# Side-chain replacements in a nanobody against a tape measure chaperone

The target was a tape measure chaperone, or possibly one domain of it: MAKFKIRIGGELPSFKLPVTFTCPDGKDATINMTVKHHSTDEMKEFYESEEKAPKGNVDFIRFMAEGWDLDEEFTDENISWLCSHYPSFVMALPQTYMAALAGHRAKV

The starting nanobody, numbered sequentially along its chain: QVQLQESGGGLVQPGGSLRLSCAASGDIRSFFIMGWYRQSPGKQRELVATINGGGAKNHVYSVKGRFTISRENAKNAWYLQMNSLKPEDTGVYYCHALSLDSPNSWGQGTQVTVSS

A model of the two together, with the target as the first chain:
């Protein structure tokens, strides 16, 4: 297998990210997300622009992610449903994502 | 490290109200998402509400319509307005925040007791 190789200035692909969160019954669930590889500057632009950032759950999730392994399609309606029924996912995704970006942006 | 401090907890009768505050040592506009958690005796710490950097709010089902998270950038603080309190809301409430520089910041907790 070819090993992953860092290329300075190159575009970085989306990557898989297992996100574990606590359901209302107290048990954990995991969704395997496909997430975008944002730079530190892109992250700051999203949350520092109050006029451009006051977005609902769908825009928040889509900033970080472009897909999941659920049987249902990755659509605005299904994202909104997930966030409204599993608010713990809304916190778990950014927690897991930021930890991964710190690790994925570090050199191997 | 950003430091977080809760205030506003206390003893209240059922049906009463409390307003929790979380003061941050840094500029909260740098936070990607902020939240409130609570822990009842013998239970795991559980999410109560979130507010992201853009102001979008989420509340768990058990508090919807009774609790409201909000933030005030000028005071580097966010809040939990708790109305129509019930005995099951009793617990230690923690504020929590997430930023690139401080990826998992917690306060020390403030006790909320709702007793009939």
């Amino acid at each position: 297998m070819a090993k992953f190789k860092i290329r300075i200035g190159g575009e970085l692909p989306s990557f898989k990210l297992p996100v574990t969160f606590t359901c209302p019954d107290g048990k954990d669930a995991t969704i395997n997300m496909t997430v975008k590889h944002h730079s530190t500057d892109e992250m700051k632009e999203f949350y520092e622009s109050e006029e451009k950032a006051p977005k609902g759950n769908v825009d928040f999730i889509r900033f970080m992610a472009e897909g999941w392994d659920l049987d249902e399609e990755f659509t605005d309606e299904n994202i909104s449903w997930l966030c409204s029924h599993y608010p713990s996912f809304v916190m778990a995704l950014p927690q897991t994502y930021m930890a991964a970006l710190a690790g994925h942006r570090a050199k191997v | 490290q950003v430091q977080l401090q809760e205030s506003g907890g206390g003893l209240v009768q059922p049906g009463g109200s409390l307003r929790l505050s979380c003061a941050a040592s840094g500029d909260i506009r740098s936070f990607f998402i902020m939240g409130w958690y609570r822990q009842s005796p013998g239970k795991q710490r559980e999410l109560v509400a979130t507010i992201n950097g853009g102001g979008a709010k989420n509340h768990v089902y058990s508090v919807k319509g009774r609790f409201t998270i909000s933030r005030e950038n000028a005071k580097n603080a966010w809040y939990l307005q708790m109305n129509s309190l019930k005995p099951e809301d009793t617990g230690v409430y923690y504020c929590h925040a997430l930023s690139l520089d401080s990826p998992n910041s917690w306060g020390q907790g403030t006790q909320v007791t709702v007793s009939s």

Every structure and effect on binding described here came from a computational prediction, and none was measured.

## 1. G53I and A56G

With G53I and A56G together in CDR2, the modelled interface improved. Glycine 53 had made no lasting contact, whereas isoleucine lay against the target's Y47 and F60. Binder position 56 went from resting on target G56 to grazing it and N57, while binder N52 gained a hydrogen bond to target N57. Covering two aromatic rings with a hydrophobic side chain plausibly helped, although neither replacement was tested alone. This design became the parent sequence.

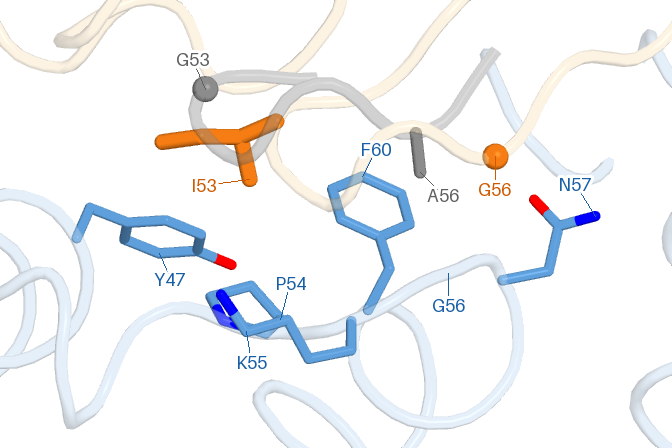
G53I and A56G near target Y47, G56, N57 and F60, with old side chains in gray, new ones in orange and target residues in blue. Only one of the repeated predictions is pictured each time, with dashes for its possible hydrogen bonds; the text goes by what most predictions agree on, which may be fewer bonds.

## 2. I33M and I53M

I33M in CDR1, combined with I53M, was predicted to weaken binding greatly. Binder I33 had sat against the target's F60, V90, M91 and P94, and methionine lost V90. At position 53, methionine kept target Y47 but exchanged F60 for F46. Flexible, unbranched chains may have fitted these surfaces less snugly, though the loss could not be assigned to either one. Both isoleucines stayed.

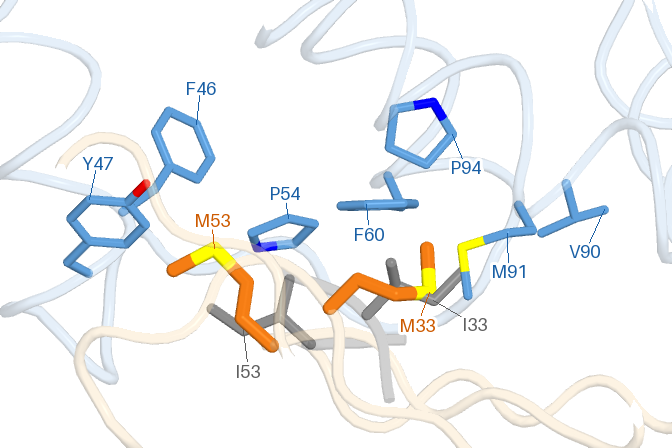
I33M and I53M among target F46, Y47, F60, V90, M91 and P94.

## 3. G56A and S102N

G56A, paired with S102N in CDR3, left predicted binding about the same. Alanine rested on target G56 and N57, the binder's N52 lost its hydrogen bond to N57, and neither residue at 102 made steady contact. That alanine could return at so little cost suggested that G53I had mattered more in the first trial. The parent sequence was kept.

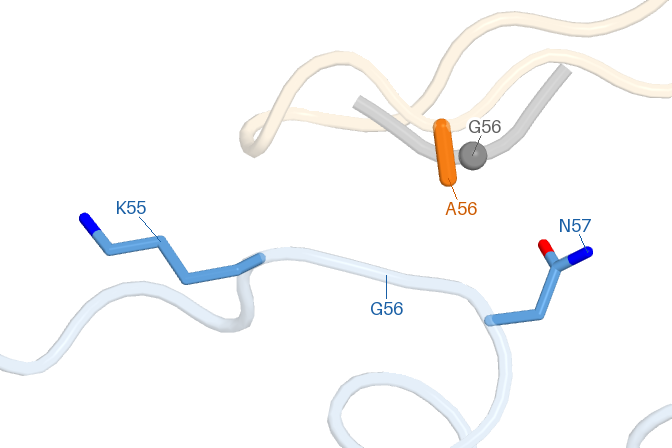
G56A beside target K55, G56 and N57.

## 4. G56R

G56R made the nanobody far less likely to bind, by the model. Glycine had only brushed target G56 and N57, and with arginine the complex could not be placed reliably, leaving no contacts to interpret. A long, charged side chain may have been hard to accommodate beside this target loop. The replacement was dropped.

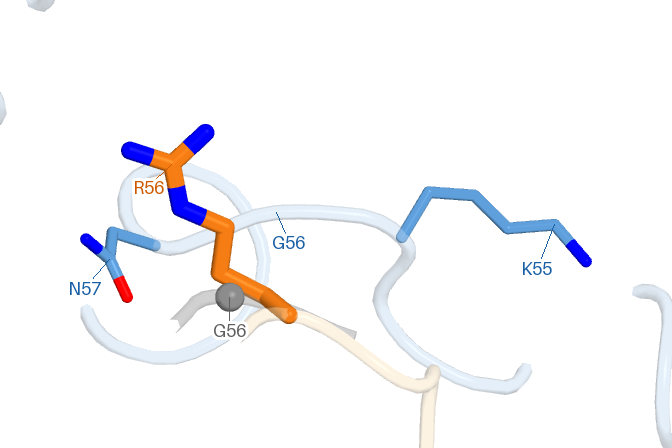
G56R next to target K55, G56 and N57.

## 5. I33F

With I33F, the modelled interface deteriorated sharply. Isoleucine's contacts with target F60, V90, M91 and P94 gave way to an uncertain binding arrangement. Phenylalanine is also hydrophobic, so the likely difficulty was fitting its broad, rigid ring among these residues. I33 was retained.

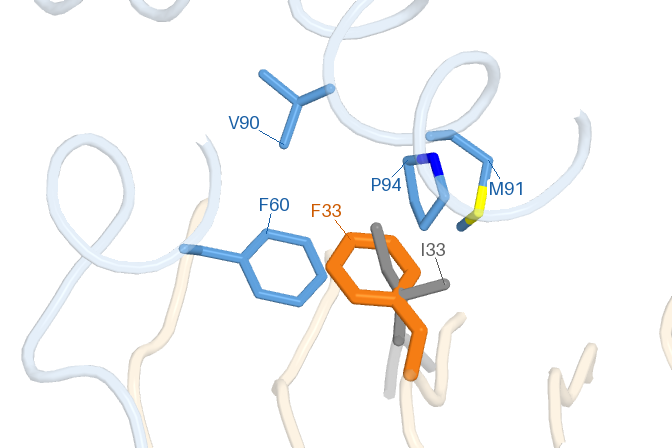
I33F with target F60, V90, M91 and P94.

## 6. I53V

I53V had little effect on predicted binding. Valine preserved isoleucine's contacts with target Y47 and F60 and also touched F46 and P54. Both side chains are hydrophobic and branch at the beta carbon, and this site apparently tolerated one carbon fewer. The parent sequence kept isoleucine.

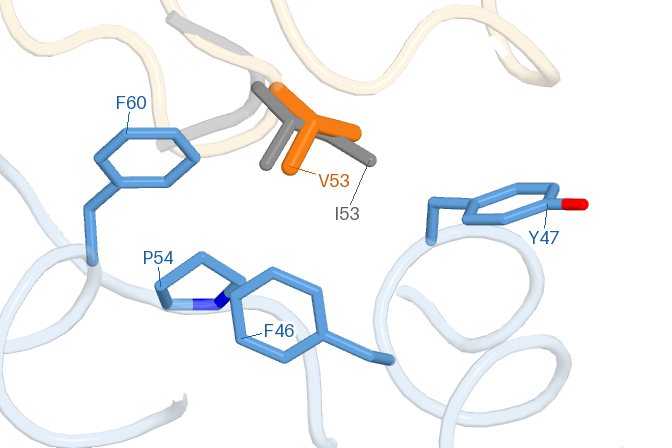
I53V against target F46, Y47, P54 and F60.

## 7. I53F and G56A

Together, I53F and G56A were predicted to diminish binding. Phenylalanine touched target F46, Y47, A53 and P54 but lost F60. Alanine lay on target G56, and the hydrogen bond from binder N52 to target N57 disappeared. Since G56A had been tolerated in trial 3, the bulky ring was the likelier cause, though it was not isolated. Neither replacement was kept.

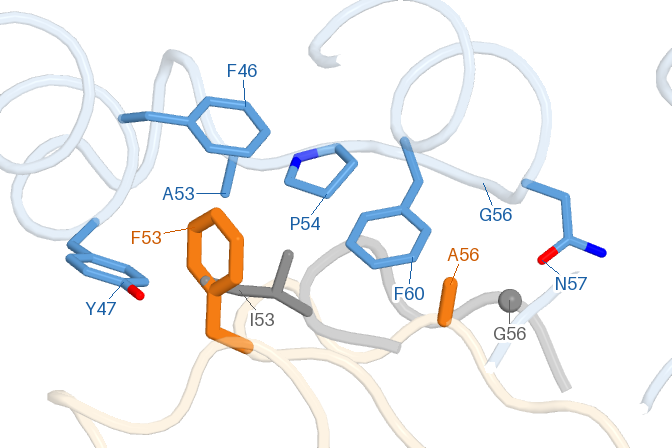
I53F and G56A near target F46, Y47, A53, P54, G56 and F60.

## 8. G56Y and H59L

The CDR2 pair G56Y and H59L was predicted to weaken binding severely. Tyrosine pressed on target G56 and N57, while leucine gave up histidine's faint contact with target S84 and P87. Binder N52 lost its hydrogen bond to target N57, and binder I53 left F60. Like the arginine trial, this suggested that position 56 had little room, although H59L may have contributed. The pair was discarded.

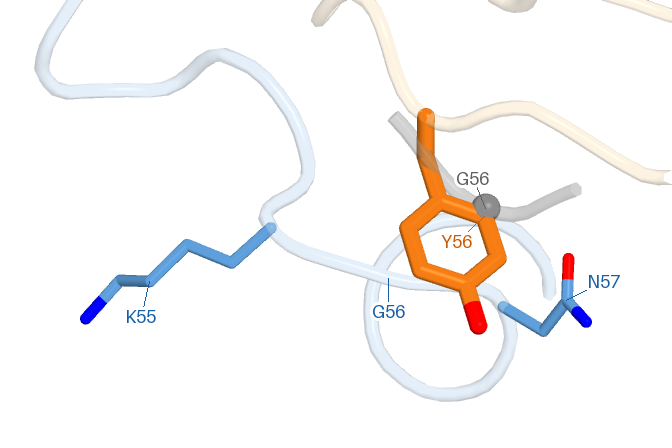
G56Y alongside target K55, G56 and N57.

## 9. I33V

I33V left the nanobody less likely to bind, by the model. Valine still met target F60, M91 and P94 but no longer reached V90, and binder N104 lost a hydrogen bond to target Q95. With the methionine and phenylalanine trials, this suggested a site sensitive to both length and shape. Isoleucine remained.

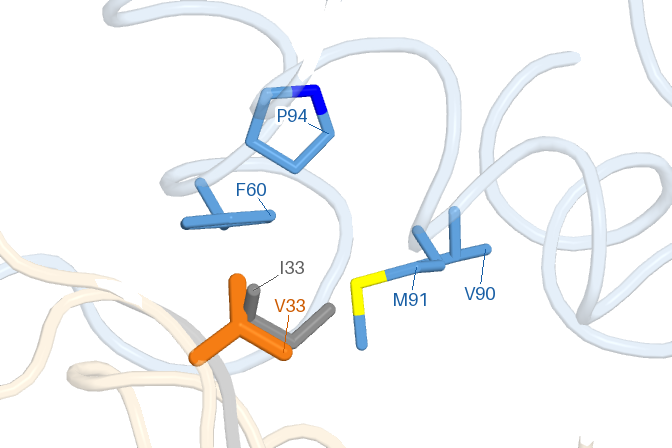
I33V facing target F60, V90, M91 and P94.

## 10. G54N

G54N in CDR2 was predicted to diminish binding. Asparagine preserved glycine's backbone-to-backbone hydrogen bond with target G56 and added packing against G56 and F60, so the contacts did not explain the decline. One possibility was that its polar amide became partly buried without a hydrogen-bond partner. The parent sequence kept glycine.

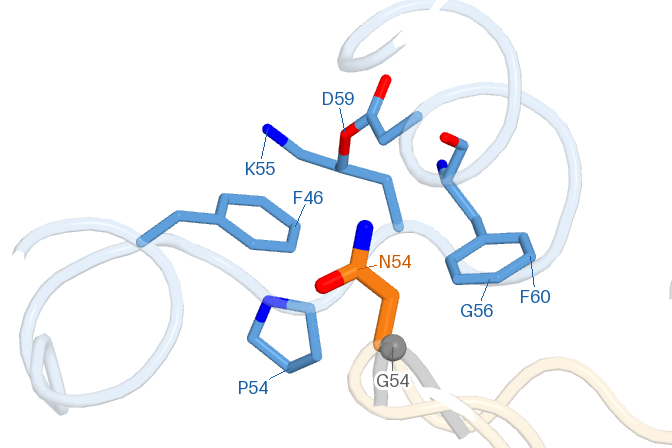
G54N near target P54, G56, D59 and F60.

## 11. N58T

N58T, also in CDR2, was predicted to strengthen binding. Asparagine had hydrogen-bonded to target N57 and lain against C83 and P87. Threonine contacted P87 and V90 instead, and the backbone of binder K57 now bonded to target N57. Threonine's methyl-bearing branch probably suited this nonpolar patch, while the neighboring backbone took over the polar contact. This design became the new parent sequence.

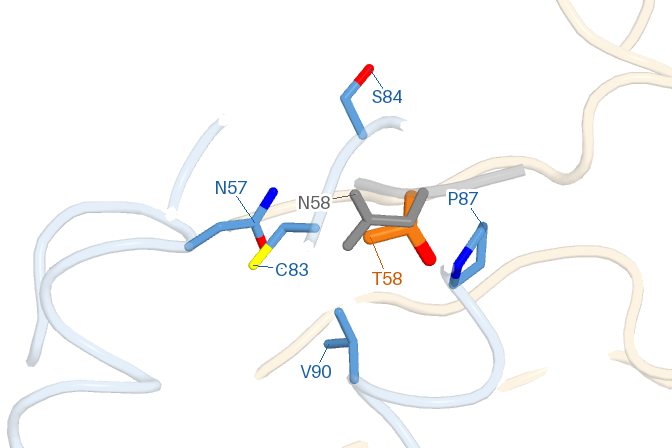
N58T with target N57, C83, P87 and V90.

## 12. L100I

With L100I in CDR3, the modelled interface was about as good as before. Leucine had touched target M43, Y47 and M98, and isoleucine kept only the two methionines. Moving the branch preserved size and hydrophobicity, which apparently sufficed here. The replacement was not carried forward.

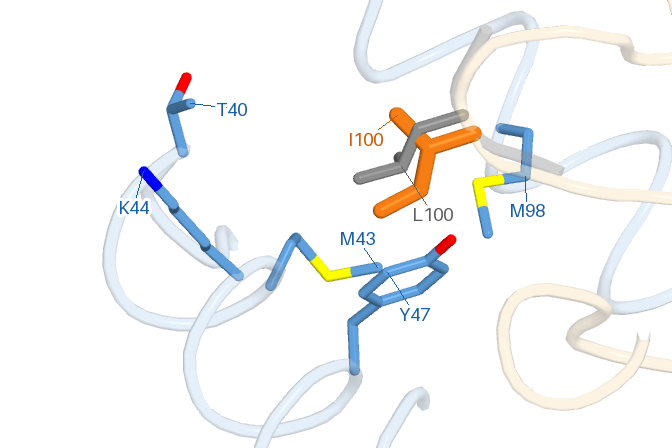
L100I beside target M43, Y47 and M98.

## 13. I53V

Repeated on the T58 parent sequence, I53V again left predicted binding essentially unchanged. Isoleucine had contacted target Y47, P54 and F60, whereas valine contacted F46 and P54. A compact branched residue thus seemed able to settle on this patch in more than one way. Isoleucine stayed.

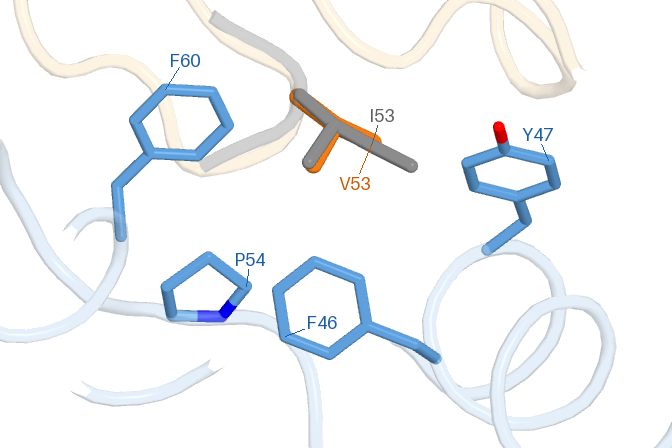
I53V among target F46, Y47, P54 and F60.

## 14. G54D and N104F

G54D, with N104F in CDR3, made no clear difference to predicted binding. Aspartate kept the backbone bond to target G56, formed a salt bridge with K52 and a hydrogen bond with Y47, and lay against Y47, G56, D59 and F60. Phenylalanine lost asparagine's marginal contact with target Q95. Unlike the asparagine in trial 10, aspartate found polar partners, but their benefit may have been offset by the cost of shedding water or by N104F. Neither was adopted.

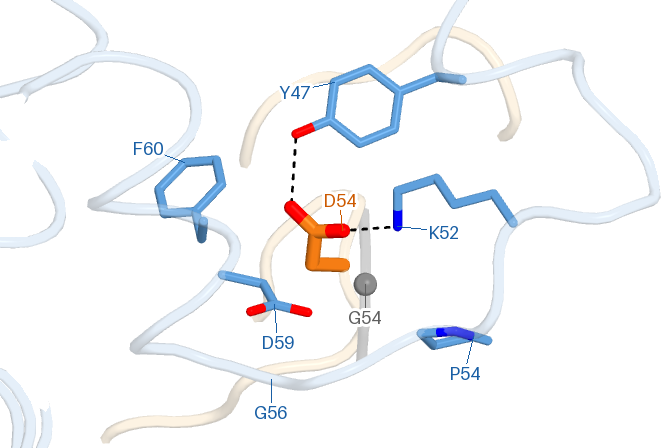
G54D surrounded by target Y47, K52, G56, D59 and F60.

## 15. S30L

After S30L in CDR1, the nanobody was about equally likely to bind, by the model. Serine had only grazed target Y47, and leucine settled against it. That ring was already touched by binder I53 and L100, so further cover may have added little. The parent sequence stood.

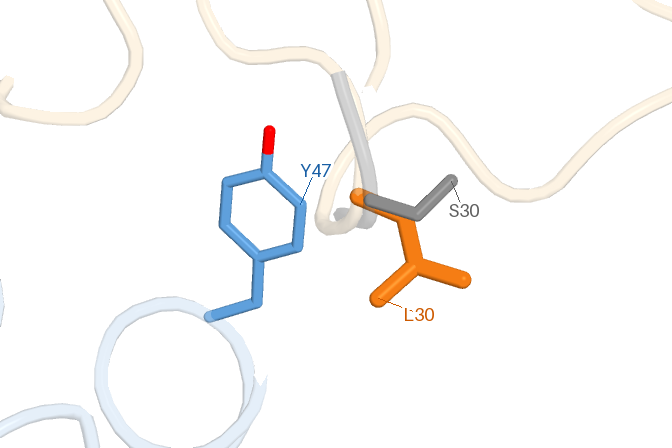
S30L next to target Y47.

## 16. L100H

L100H was predicted to leave binding much as it was. Histidine lost leucine's contacts with target M43 and M98 but still touched Y47 and made a backbone hydrogen bond to it. Binder F32 also lost contact with target M43. Tolerance of both isoleucine and a polar ring suggested that position 100 was undemanding. Leucine was kept.

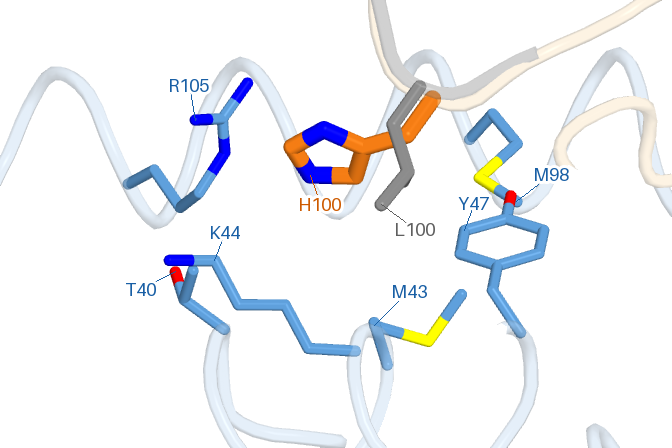
L100H near target M43, Y47 and M98.

## 17. K57T

The modelled interface held steady with K57T in CDR2. Lysine and threonine both hydrogen-bonded to target N57 through their backbone, which probably explained why side-chain length and charge mattered so little. Lysine remained in the parent sequence.

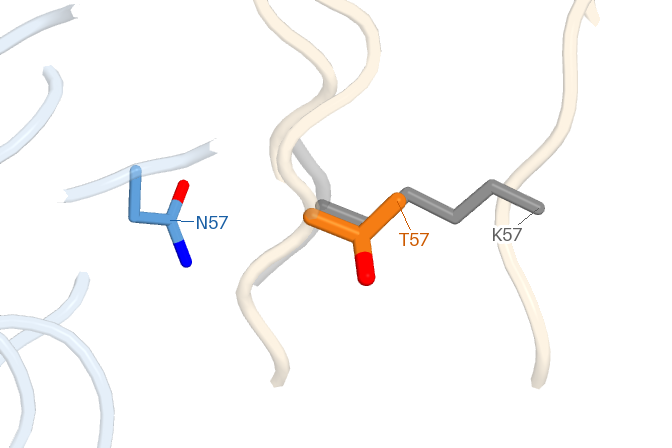
K57T beside target N57.

## 18. P103V

P103V in CDR3 was predicted to boost binding. Neither proline nor valine made steady contact with the target. However, binder H96 gained a hydrogen bond to target Q95 and binder S102 gained one to the backbone of M98, while binder L100 lost its contact with M98. Removing proline's backbone constraint may have let the loop settle more favorably. The replacement was kept.

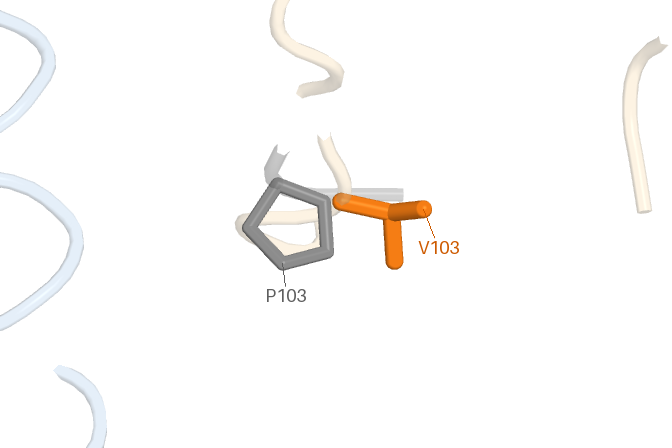
P103V, with no target residue close enough to be drawn.

## What the predictions favor on this target

The best design carried G53I, A56G, N58T and P103V. It had a confidently modelled interface and was far more likely to bind than the starting nanobody, by the model.

Its sequence was: QVQLQESGGGLVQPGGSLRLSCAASGDIRSFFIMGWYRQSPGKQRELVATINIGGGKTHVYSVKGRFTISRENAKNAWYLQMNSLKPEDTGVYYCHALSLDSVNSWGQGTQVTVSS

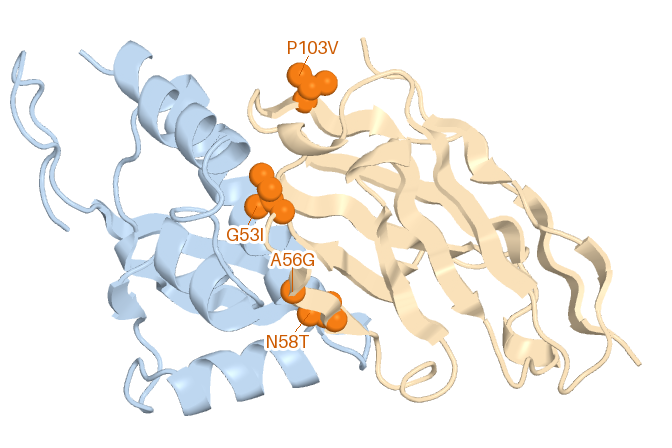
The final complex, with the target in pale blue, the binder in pale orange and side chains that differ from the start as orange spheres.

The predictions favored hydrophobic side chains fitted to the target's helices. Binder F32, never varied, covered target M43, F60, F63, M64, P94 and M98, and binder L98 met P94, Q95 and M98. Position 33 did best with isoleucine against target F60, V90, M91 and P94. Position 53 suited isoleucine or valine near target F46, Y47 and F60, and position 58 preferred threonine to asparagine against target P87 and V90.

Around this core, the model favored a binder that supplied hydrogen bonds: N52 and the K57 backbone to target N57, the G54 backbone to target G56, H96 and N104 to target Q95, and S102 to the target M98 backbone. Small residues suited the target loop, with glycine at binder position 54 and glycine or alanine at 56. Valine was preferred to proline at 103, apparently for an indirect effect on CDR3.

The predictions argued against valine or phenylalanine at binder position 33, asparagine at 54 and arginine at 56. Methionine at 33 or 53, phenylalanine at 53 and tyrosine at 56 were also suspect, though each was tried only alongside another replacement. Positions 30, 57 and 100 tolerated the changes tried without gain, and extra contacts alone did not reliably improve predicted binding.